Design review of a minibinder against a cytoplasmic protein from Gammaproteobacteria

Target sequence: MNWTLESIHNTFIQAGFYQSHRVSASFEESTLTLIFNEFGDLPIIMAIGDGQILVEAALVERHEFEDPSEIDYRLLTTHKYLPLSTIGIQPIGGVDWYVIFGALSTNSKIEVIIEELQLLVRNTFHVIDTLEPLYRFNTLKP

Starting binder sequence: MKKTYSRVKRLFKNYREFKKLLKKYKKKYGEDNVEEIIKKIKEEEGVDYSKFYFSDLDLSSLFFKR

In silico complex, binder last:
Amino acid sequence: MNWTLESIHNTFIQAGFYQSHRVSASFEESTLTLIFNEFGDLPIIMAIGDGQILVEAALVERHEFEDPSEIDYRLLTTHKYLPLSTIGIQPIGGVDWYVIFGALSTNSKIEVIIEELQLLVRNTFHVIDTLEPLYRFNTLKP
Amino acid sequence: MKKTYSRVKRLFKNYREFKKLLKKYKKKYGEDNVEEIIKKIKEEEGVDYSKFYFSDLDLSSLFFKR
């Protein structure tokens, strides 16, 4: 069961995963991009390296918060309560982004990969909902 | 890859605007059904938020601590 992106993709086709879950898939730059059409067209990027399947969604630029260090600490102390998801910081085009991701063995059963993707989508919107009141409002009171 | 991140910004901006309108319309019409509220928003604001109907999902099972 040593998965490649192509073998995962072909297995998803054969299982009818894309049709049953309304997911659009494309290969770009050695990644498999999955668009979850019933979840606002959320893109999840899948990549494989060093025996690991990485699935990831971008959240928001770190500088959208008045005090990003406080947000860092809050996320680092709470992301473990998100089932099967982890939060990190990824520089993209010279800008730090908060990202949410999962890491699986390339020996995982396909149903484990599907569960990871479904939880990642739900957790993405949960985190966005939690962050929304914090990054929008700068107070005038110092 | 850069185009993906631009899509993410637009997506979450639209999602945030939808959540604001959802709260407003639930209160205005005394309606709890998200699908009916999406119809009213489309009629009155001219914007289709049907891809966000999942916001009515019970997400409590994703967090064990309450």

All structures and effects on binding described here are computed predictions, and none is a laboratory measurement.

1. The binder first receives F12->N and K51->E. F12, in its first helix, rests against target L42, L59, T124, F125 and I128, while loop residue K51 forms a salt bridge with target D41 and a backbone hydrogen bond with G40. With these changes, predicted binding comes out far weaker than for the starting design, which remains the running best. No reliable pose emerges. Lost hydrophobic packing and repulsion from target D41 are both plausible causes.

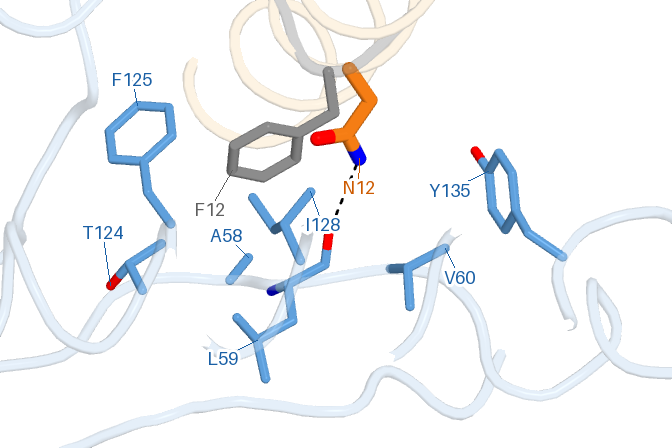
Binder F12->N near target L59, F125 and I128, with the old side chain gray, the new one orange and target residues blue. Each close-up shows one of several predicted models, with close polar atoms joined by dashes; some don't hold up in repeat predictions, and the text doesn't count them.

2. This round combines F12->I, R16->D and K51->R. Alongside the two binder positions just described, helix residue R16 pairs with target E132 and lies against Y135. When these changes are applied, binding is expected to weaken sharply. The binder cannot be placed with confidence. Isoleucine may underfill the ring's space and aspartate may repel target E132, but the effects cannot be separated.

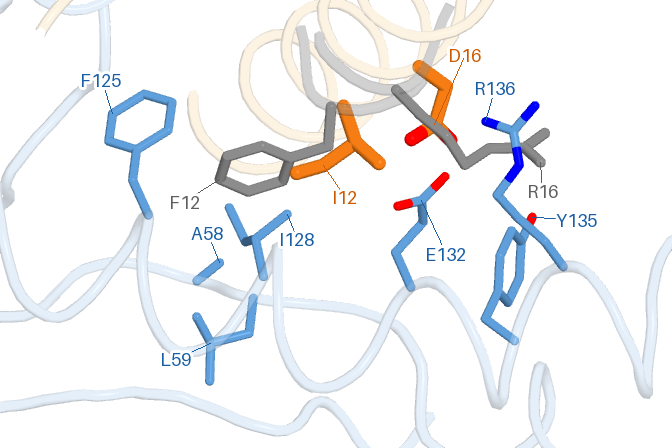
Binder F12->I and R16->D with target L59, I128, E132 and Y135.

3. Y53->K replaces a binder loop tyrosine that only grazes target E38. The variant is predicted to outperform the running best, and the change is carried forward. The lysine makes no lasting contact, so the contacts do not explain the gain, although a positive charge may suit this acidic neighborhood.

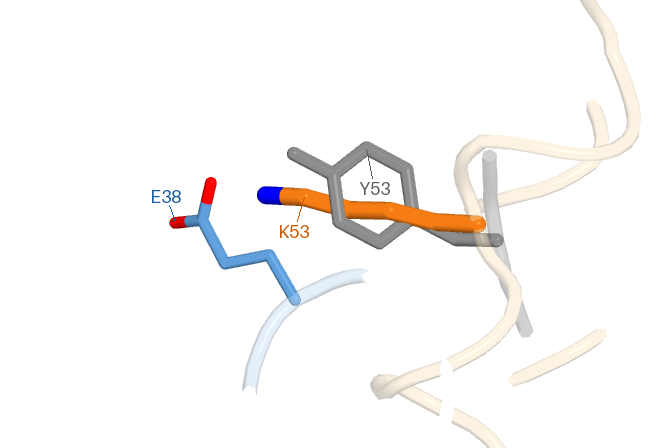
Binder Y53->K beside target E38.

4. The changes are M1->L, L11->Y and L62->N. Binder M1 touches target I45, helix residue L11 sits against target G40 and L42, and loop residue L62 skims several target residues, including Y81 and H126. With this set, modelled binding comes out far weaker than for the running best. The tyrosine reaches target F125 and hydrogen bonds to the F39 backbone, but binder K51 loses target D41 and binder T4 loses target P43. The other two new residues make only glancing contacts. The larger ring may crowd the target loop.

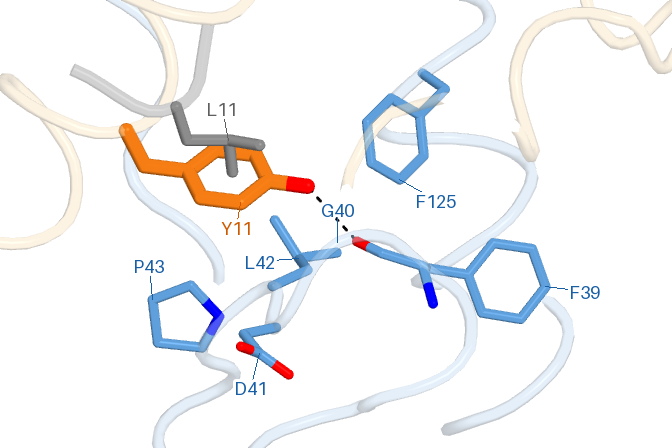
Binder L11->Y with target F39, G40, D41, L42 and F125.

5. E17->L alters a position in the binder's first helix that has no stable target contact. When it is applied, predicted binding stays about the same, and the change is not kept. The leucine also stays clear of the target, which probably explains why removing the charge matters little.

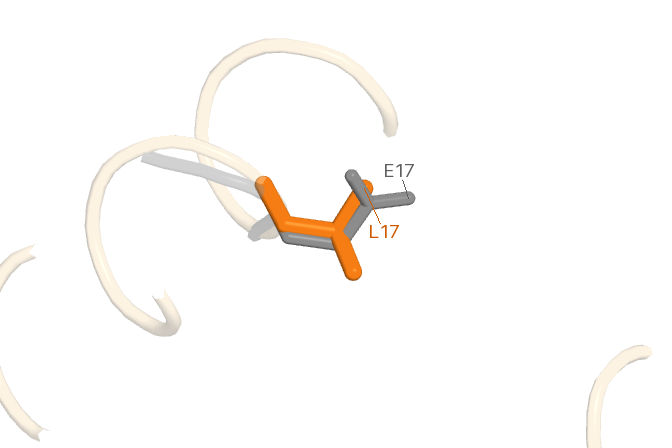
Binder E17->L, with no target residue near enough to show.

6. Y5->E and K9->W both fall in the first helix. Binder Y5 lies against target A58, I92 and W97, while binder K9 touches target W97 and forms a salt bridge with E61. The pair is predicted to fall far short of the running best. The pose shifts, the glutamate holds no contact, and the tryptophan only brushes target E64 and W97. Losing aromatic packing and a charge pair together probably loosens this end of the helix.

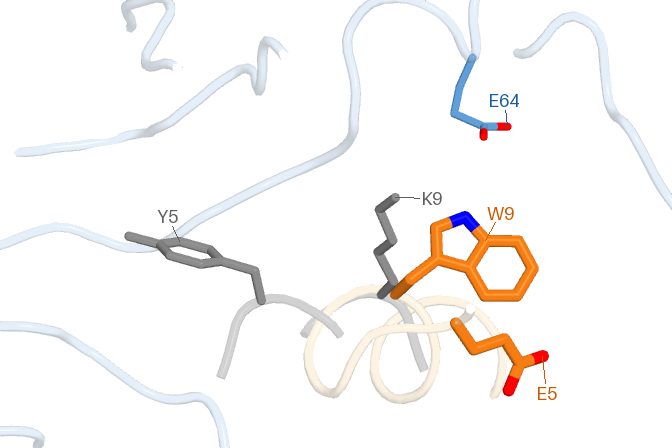
Binder Y5->E and K9->W near target E64, with the old binder overlaid on the new pose.

7. L57->E puts an acid at a binder loop position that lightly touches target R122. With this change, computed binding comes out weaker than for the running best. The glutamate finds no steady partner, although binder D58 gains a salt bridge with target R122 and binder K51 a backbone hydrogen bond with target F39. These contacts do not account for the decline.

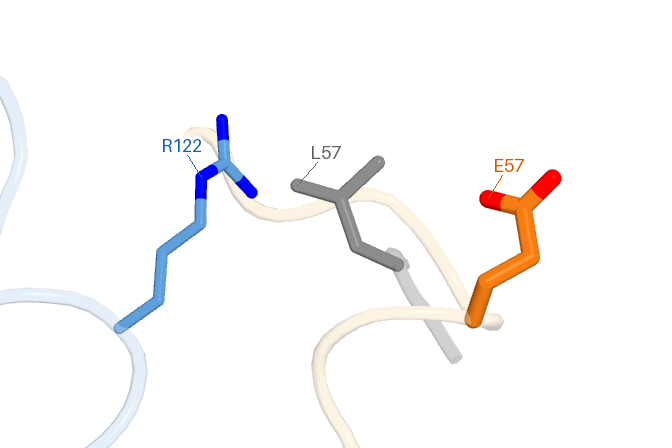
Binder L57->E beside target R122.

8. This round makes F12->M, Y15->I and F52->L. Binder F12 occupies the hydrophobic patch around target L59, Y15 lies on target F125 and I128 and hydrogen bonds to D129, and binder F52 covers target G40 from a loop. When all three are replaced, binding is expected to weaken greatly. No dependable pose is found. The result suggests that hydrophobic character alone cannot replace these rings, without showing which matters most.

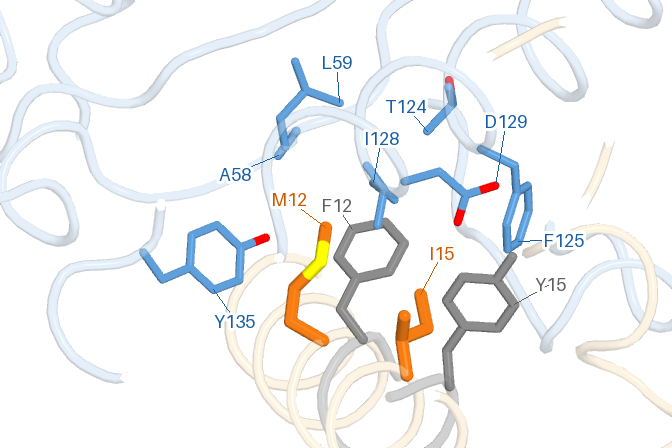
Binder F12->M and Y15->I with target L59, F125, I128 and D129.

9. F64->R and K65->S alter the binder's tail, where F64 contacts target T78 and T130 and binder K65 has no regular partner. The variant is predicted to roughly match the running best and is set aside. Neither new residue engages the target, while binder F63 picks up target P83. The F64 contacts therefore seem dispensable or easily compensated.

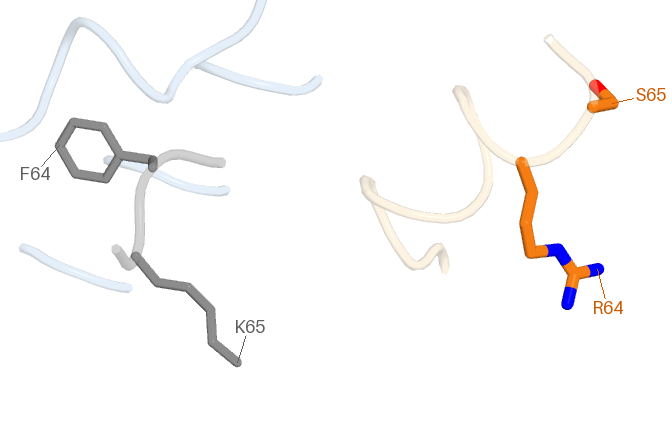
Binder F64->R and K65->S, with the old binder overlaid on the new pose and no target residue in range.

10. The changes are K9->L, F12->M and L62->K. They affect the binder's salt bridge to target E61, its ring in the hydrophobic patch and a light tail contact. With them, predicted binding comes out weaker than for the running best. The leucine retains target W97 but loses E61, the methionine reaches only target L59 and I128, and the lysine settles on target Y81. New contacts elsewhere apparently fail to offset the losses at binder positions 9 and 12.

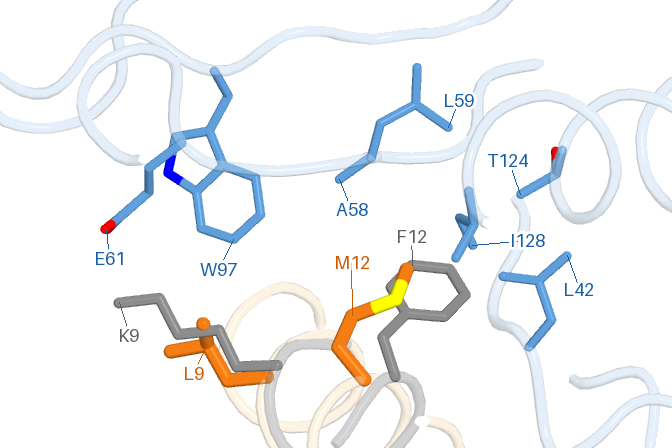
Binder F12->M and K9->L with target L59, E61, W97 and I128.

11. F12->V and K51->Y replace the binder's ring beside target L59 and its partner for target D41. When they are applied, modelled binding weakens severely. Valine only skims target L59, I128 and Y135, while tyrosine preserves the backbone hydrogen bond to target G40 without the salt bridge. Valine is probably too short for the patch, and the missing charge may add to the cost.

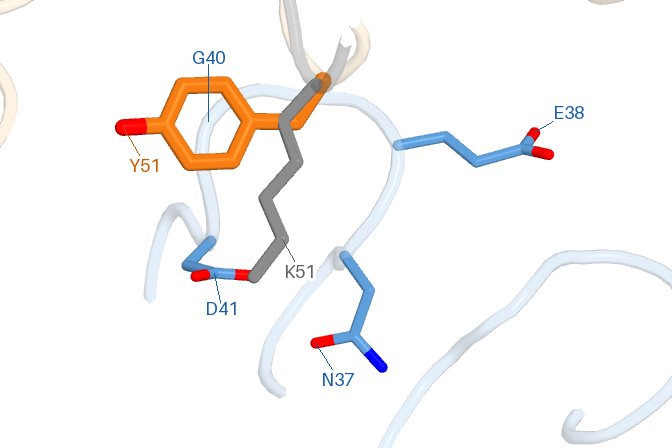
Binder K51->Y with target N37, E38, G40 and D41.

12. M1->Y and F64->L lie at opposite ends of the binder, where the methionine touches target I45 and the phenylalanine target T78 and T130. The predicted standing is about level with the running best, and neither change is kept. Tyrosine maintains the contact with target I45, and leucine rests on target Y81. Both positions appear tolerant.

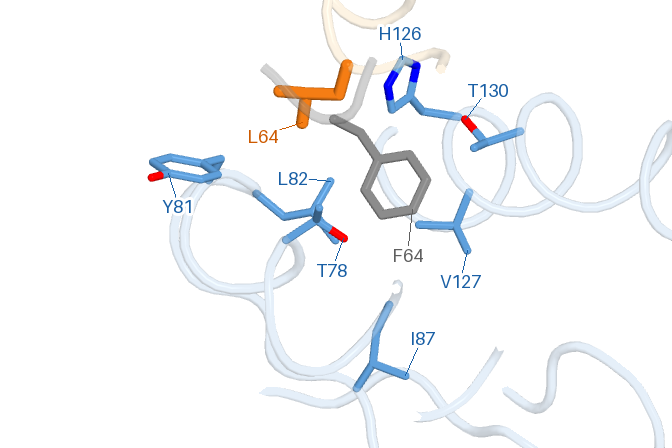
Binder F64->L with target T78, Y81, L82 and T130.

13. V8->K and L11->F enlarge two residues of the binder's first helix. The valine sits on target P43 and A58, and the leucine on target G40 and L42. With both changes, computed binding comes out far weaker than for the running best. The lysine contacts target A58 and I92 and the phenylalanine adds target F125, but the pose shifts. Binder Y5 loses target A58 and W97, and binder T4 loses target P43. The extra bulk may keep the helix from seating closely.

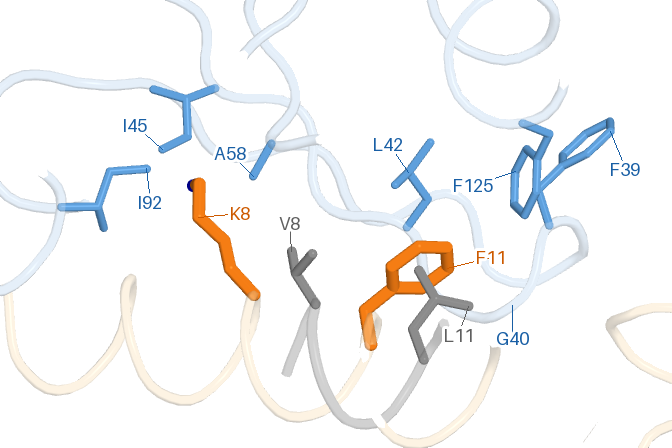
Binder L11->F and V8->K with target G40, L42, A58, I92 and F125.

14. This round combines K9->R, Y15->D and K51->E, at binder positions that engage target E61, D129 and D41, respectively. When the set is applied, binding is predicted to weaken drastically. There is no trustworthy pose to inspect. Arginine conserves the charge, so the likelier causes are the lost ring and two new acids placed near target acids.

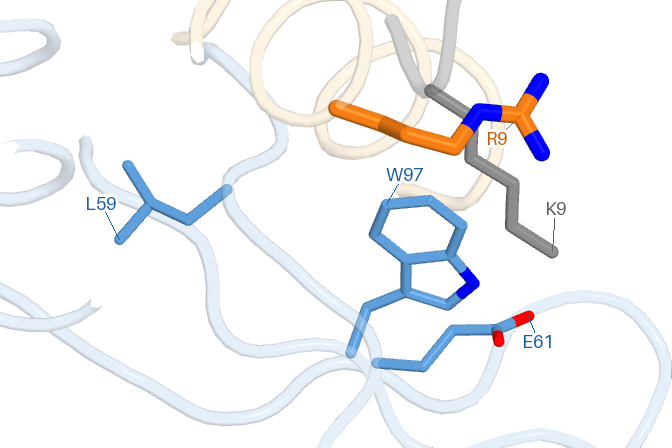
Binder K9->R with target L59, E61 and W97, the variant overlaid on the earlier design's pose.

15. T4->I and K13->R change the binder's first helix, where the threonine touches target P43 and the lysine has no persistent contact. The variant is predicted to outperform the running best, and both changes are carried forward. Isoleucine spans target P43 and I45, while arginine remains unengaged. Wider hydrophobic packing on the target strand is the likely reason, although neither change is tested alone.

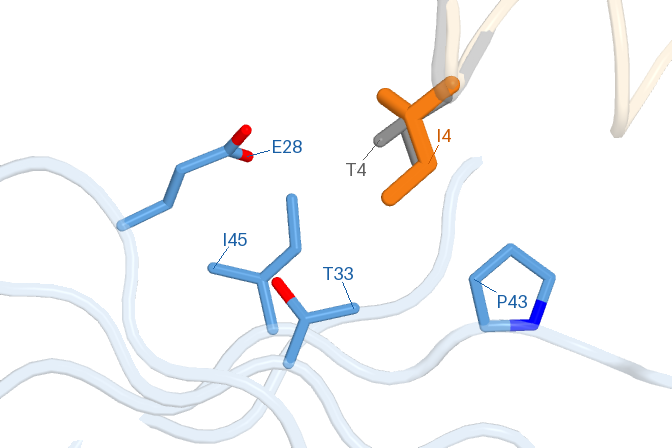
Binder T4->I with target E28, T33, P43 and I45.

16. F12->S and F63->W replace the binder's ring in the hydrophobic patch and a tail residue that now rests on target P83. With these changes, predicted binding comes out far weaker than for the running best. Tryptophan packs widely, including against target L75, T78, Y81 and V127, and hydrogen bonds to target T130. Serine merely grazes target L59. Even extensive tail packing seems unable to make up for the vacated patch.

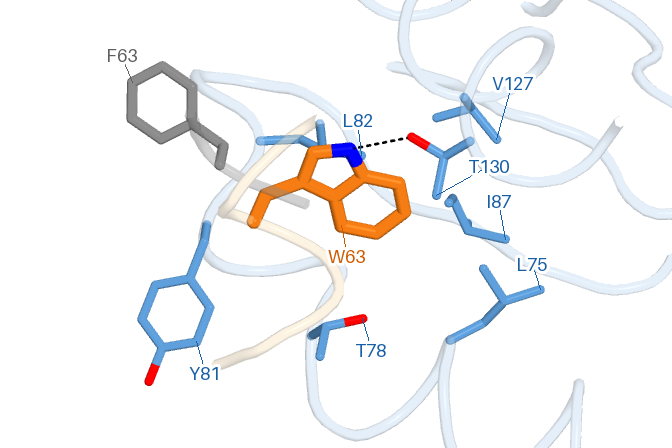
Binder F63->W with target L75, T78, Y81 and T130, the old binder overlaid on the new pose.

17. The changes are E17->L, D58->F and S60->E. Binder E17 and D58 have no steady target contacts, and loop residue S60 brushes target H126. When they are applied, binding is expected to strengthen, and all three join the running best. The pose shifts and binder E60 makes a backbone hydrogen bond to target H126. Binder L62 settles against target T78 and L82, with a backbone hydrogen bond to T130. Binder L17 and F58 stay unengaged, so the gain may come from a reseated tail. E17->L alone is neutral in round 5, which points toward the loop changes without separating them.

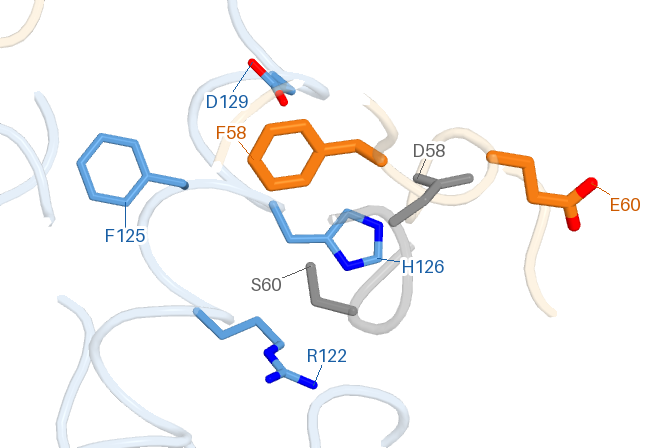
Binder S60->E and D58->F with target R122, F125, H126 and D129, the old binder overlaid on the new pose.

18. F12->N is paired with S61->E. Binder F12 still fills the hydrophobic patch, and S61 lightly touches target H126 and T130. The pair is predicted to underperform the running best by a wide margin. Asparagine hydrogen bonds to the target L59 backbone, glutamate makes no stable contact, and binder E60 and L62 lose their hydrogen bonds. A polar bond probably cannot replace the ring's packing, and the loosened tail may contribute.

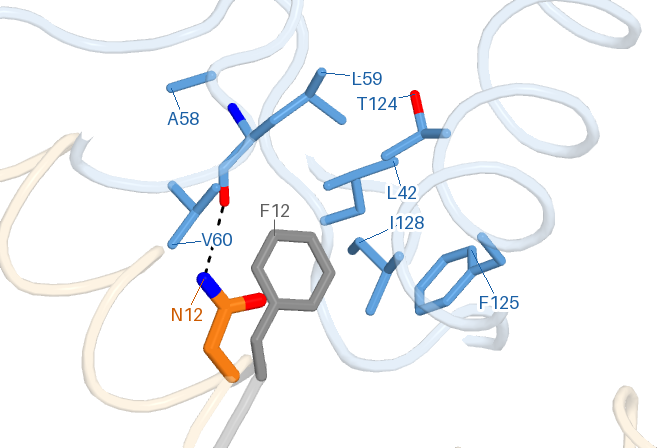
Binder F12->N with target L42, L59, T124, F125 and I128.

The best design overall comes from round 17 and carries T4->I, K13->R, E17->L, Y53->K, D58->F and S60->E. It is predicted to bind far better than the starting design, with a confidently modelled interface.

Final binder sequence: MKKIYSRVKRLFRNYRLFKKLLKKYKKKYGEDNVEEIIKKIKEEEGVDYSKFKFSDLFLESLFFKR

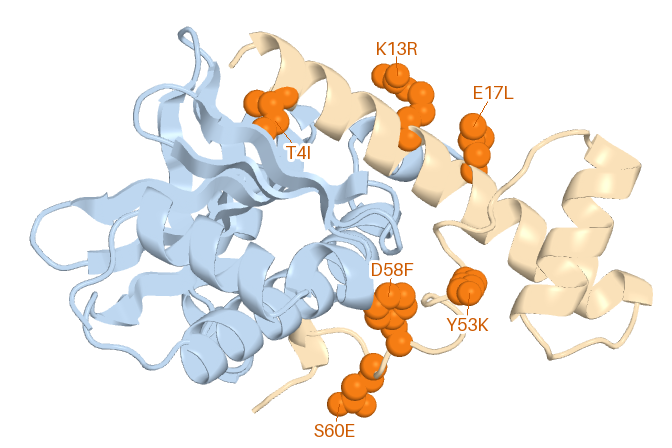
The whole final complex, with the target pale blue, the binder pale orange and side chains that differ from the start as orange spheres.

The predictions favor a binder whose first helix presents a closely fitted hydrophobic face. Phenylalanine at binder position 12 has the most support, lying against target L42, L59, T124, F125 and I128. Every variant replacing it fares worse, though each also carries other changes. Around it, the favored binder has isoleucine at 4 for target P43 and I45, tyrosine at 5 for target A58, I92 and W97, aliphatic residues at 8 and 11, and tyrosine at 15 for packing and a hydrogen bond to target D129.

Positive side chains complement the surrounding acids, with binder K9, R16, K19 and K51 meeting target E61, E132, D129 and D41, respectively. Binder F52 and F54 cover the target loop at G40 and F39. In the favored tail, binder E60 and L62 supply backbone hydrogen bonds, while L62 and F63 offer hydrophobic side chains to the target helices around T78 and T130. Binder positions 1, 17, 64 and 65 appear to leave room for variation.

The predictions argue against smaller or polar residues at binder position 12, extra bulk at 8 and 11, and acids at 5, 15, 16, 51 and 57, although only the change at 57 is tested alone. They favor preserving the helix's fit, since variants that gain contacts at its expense consistently come out worse.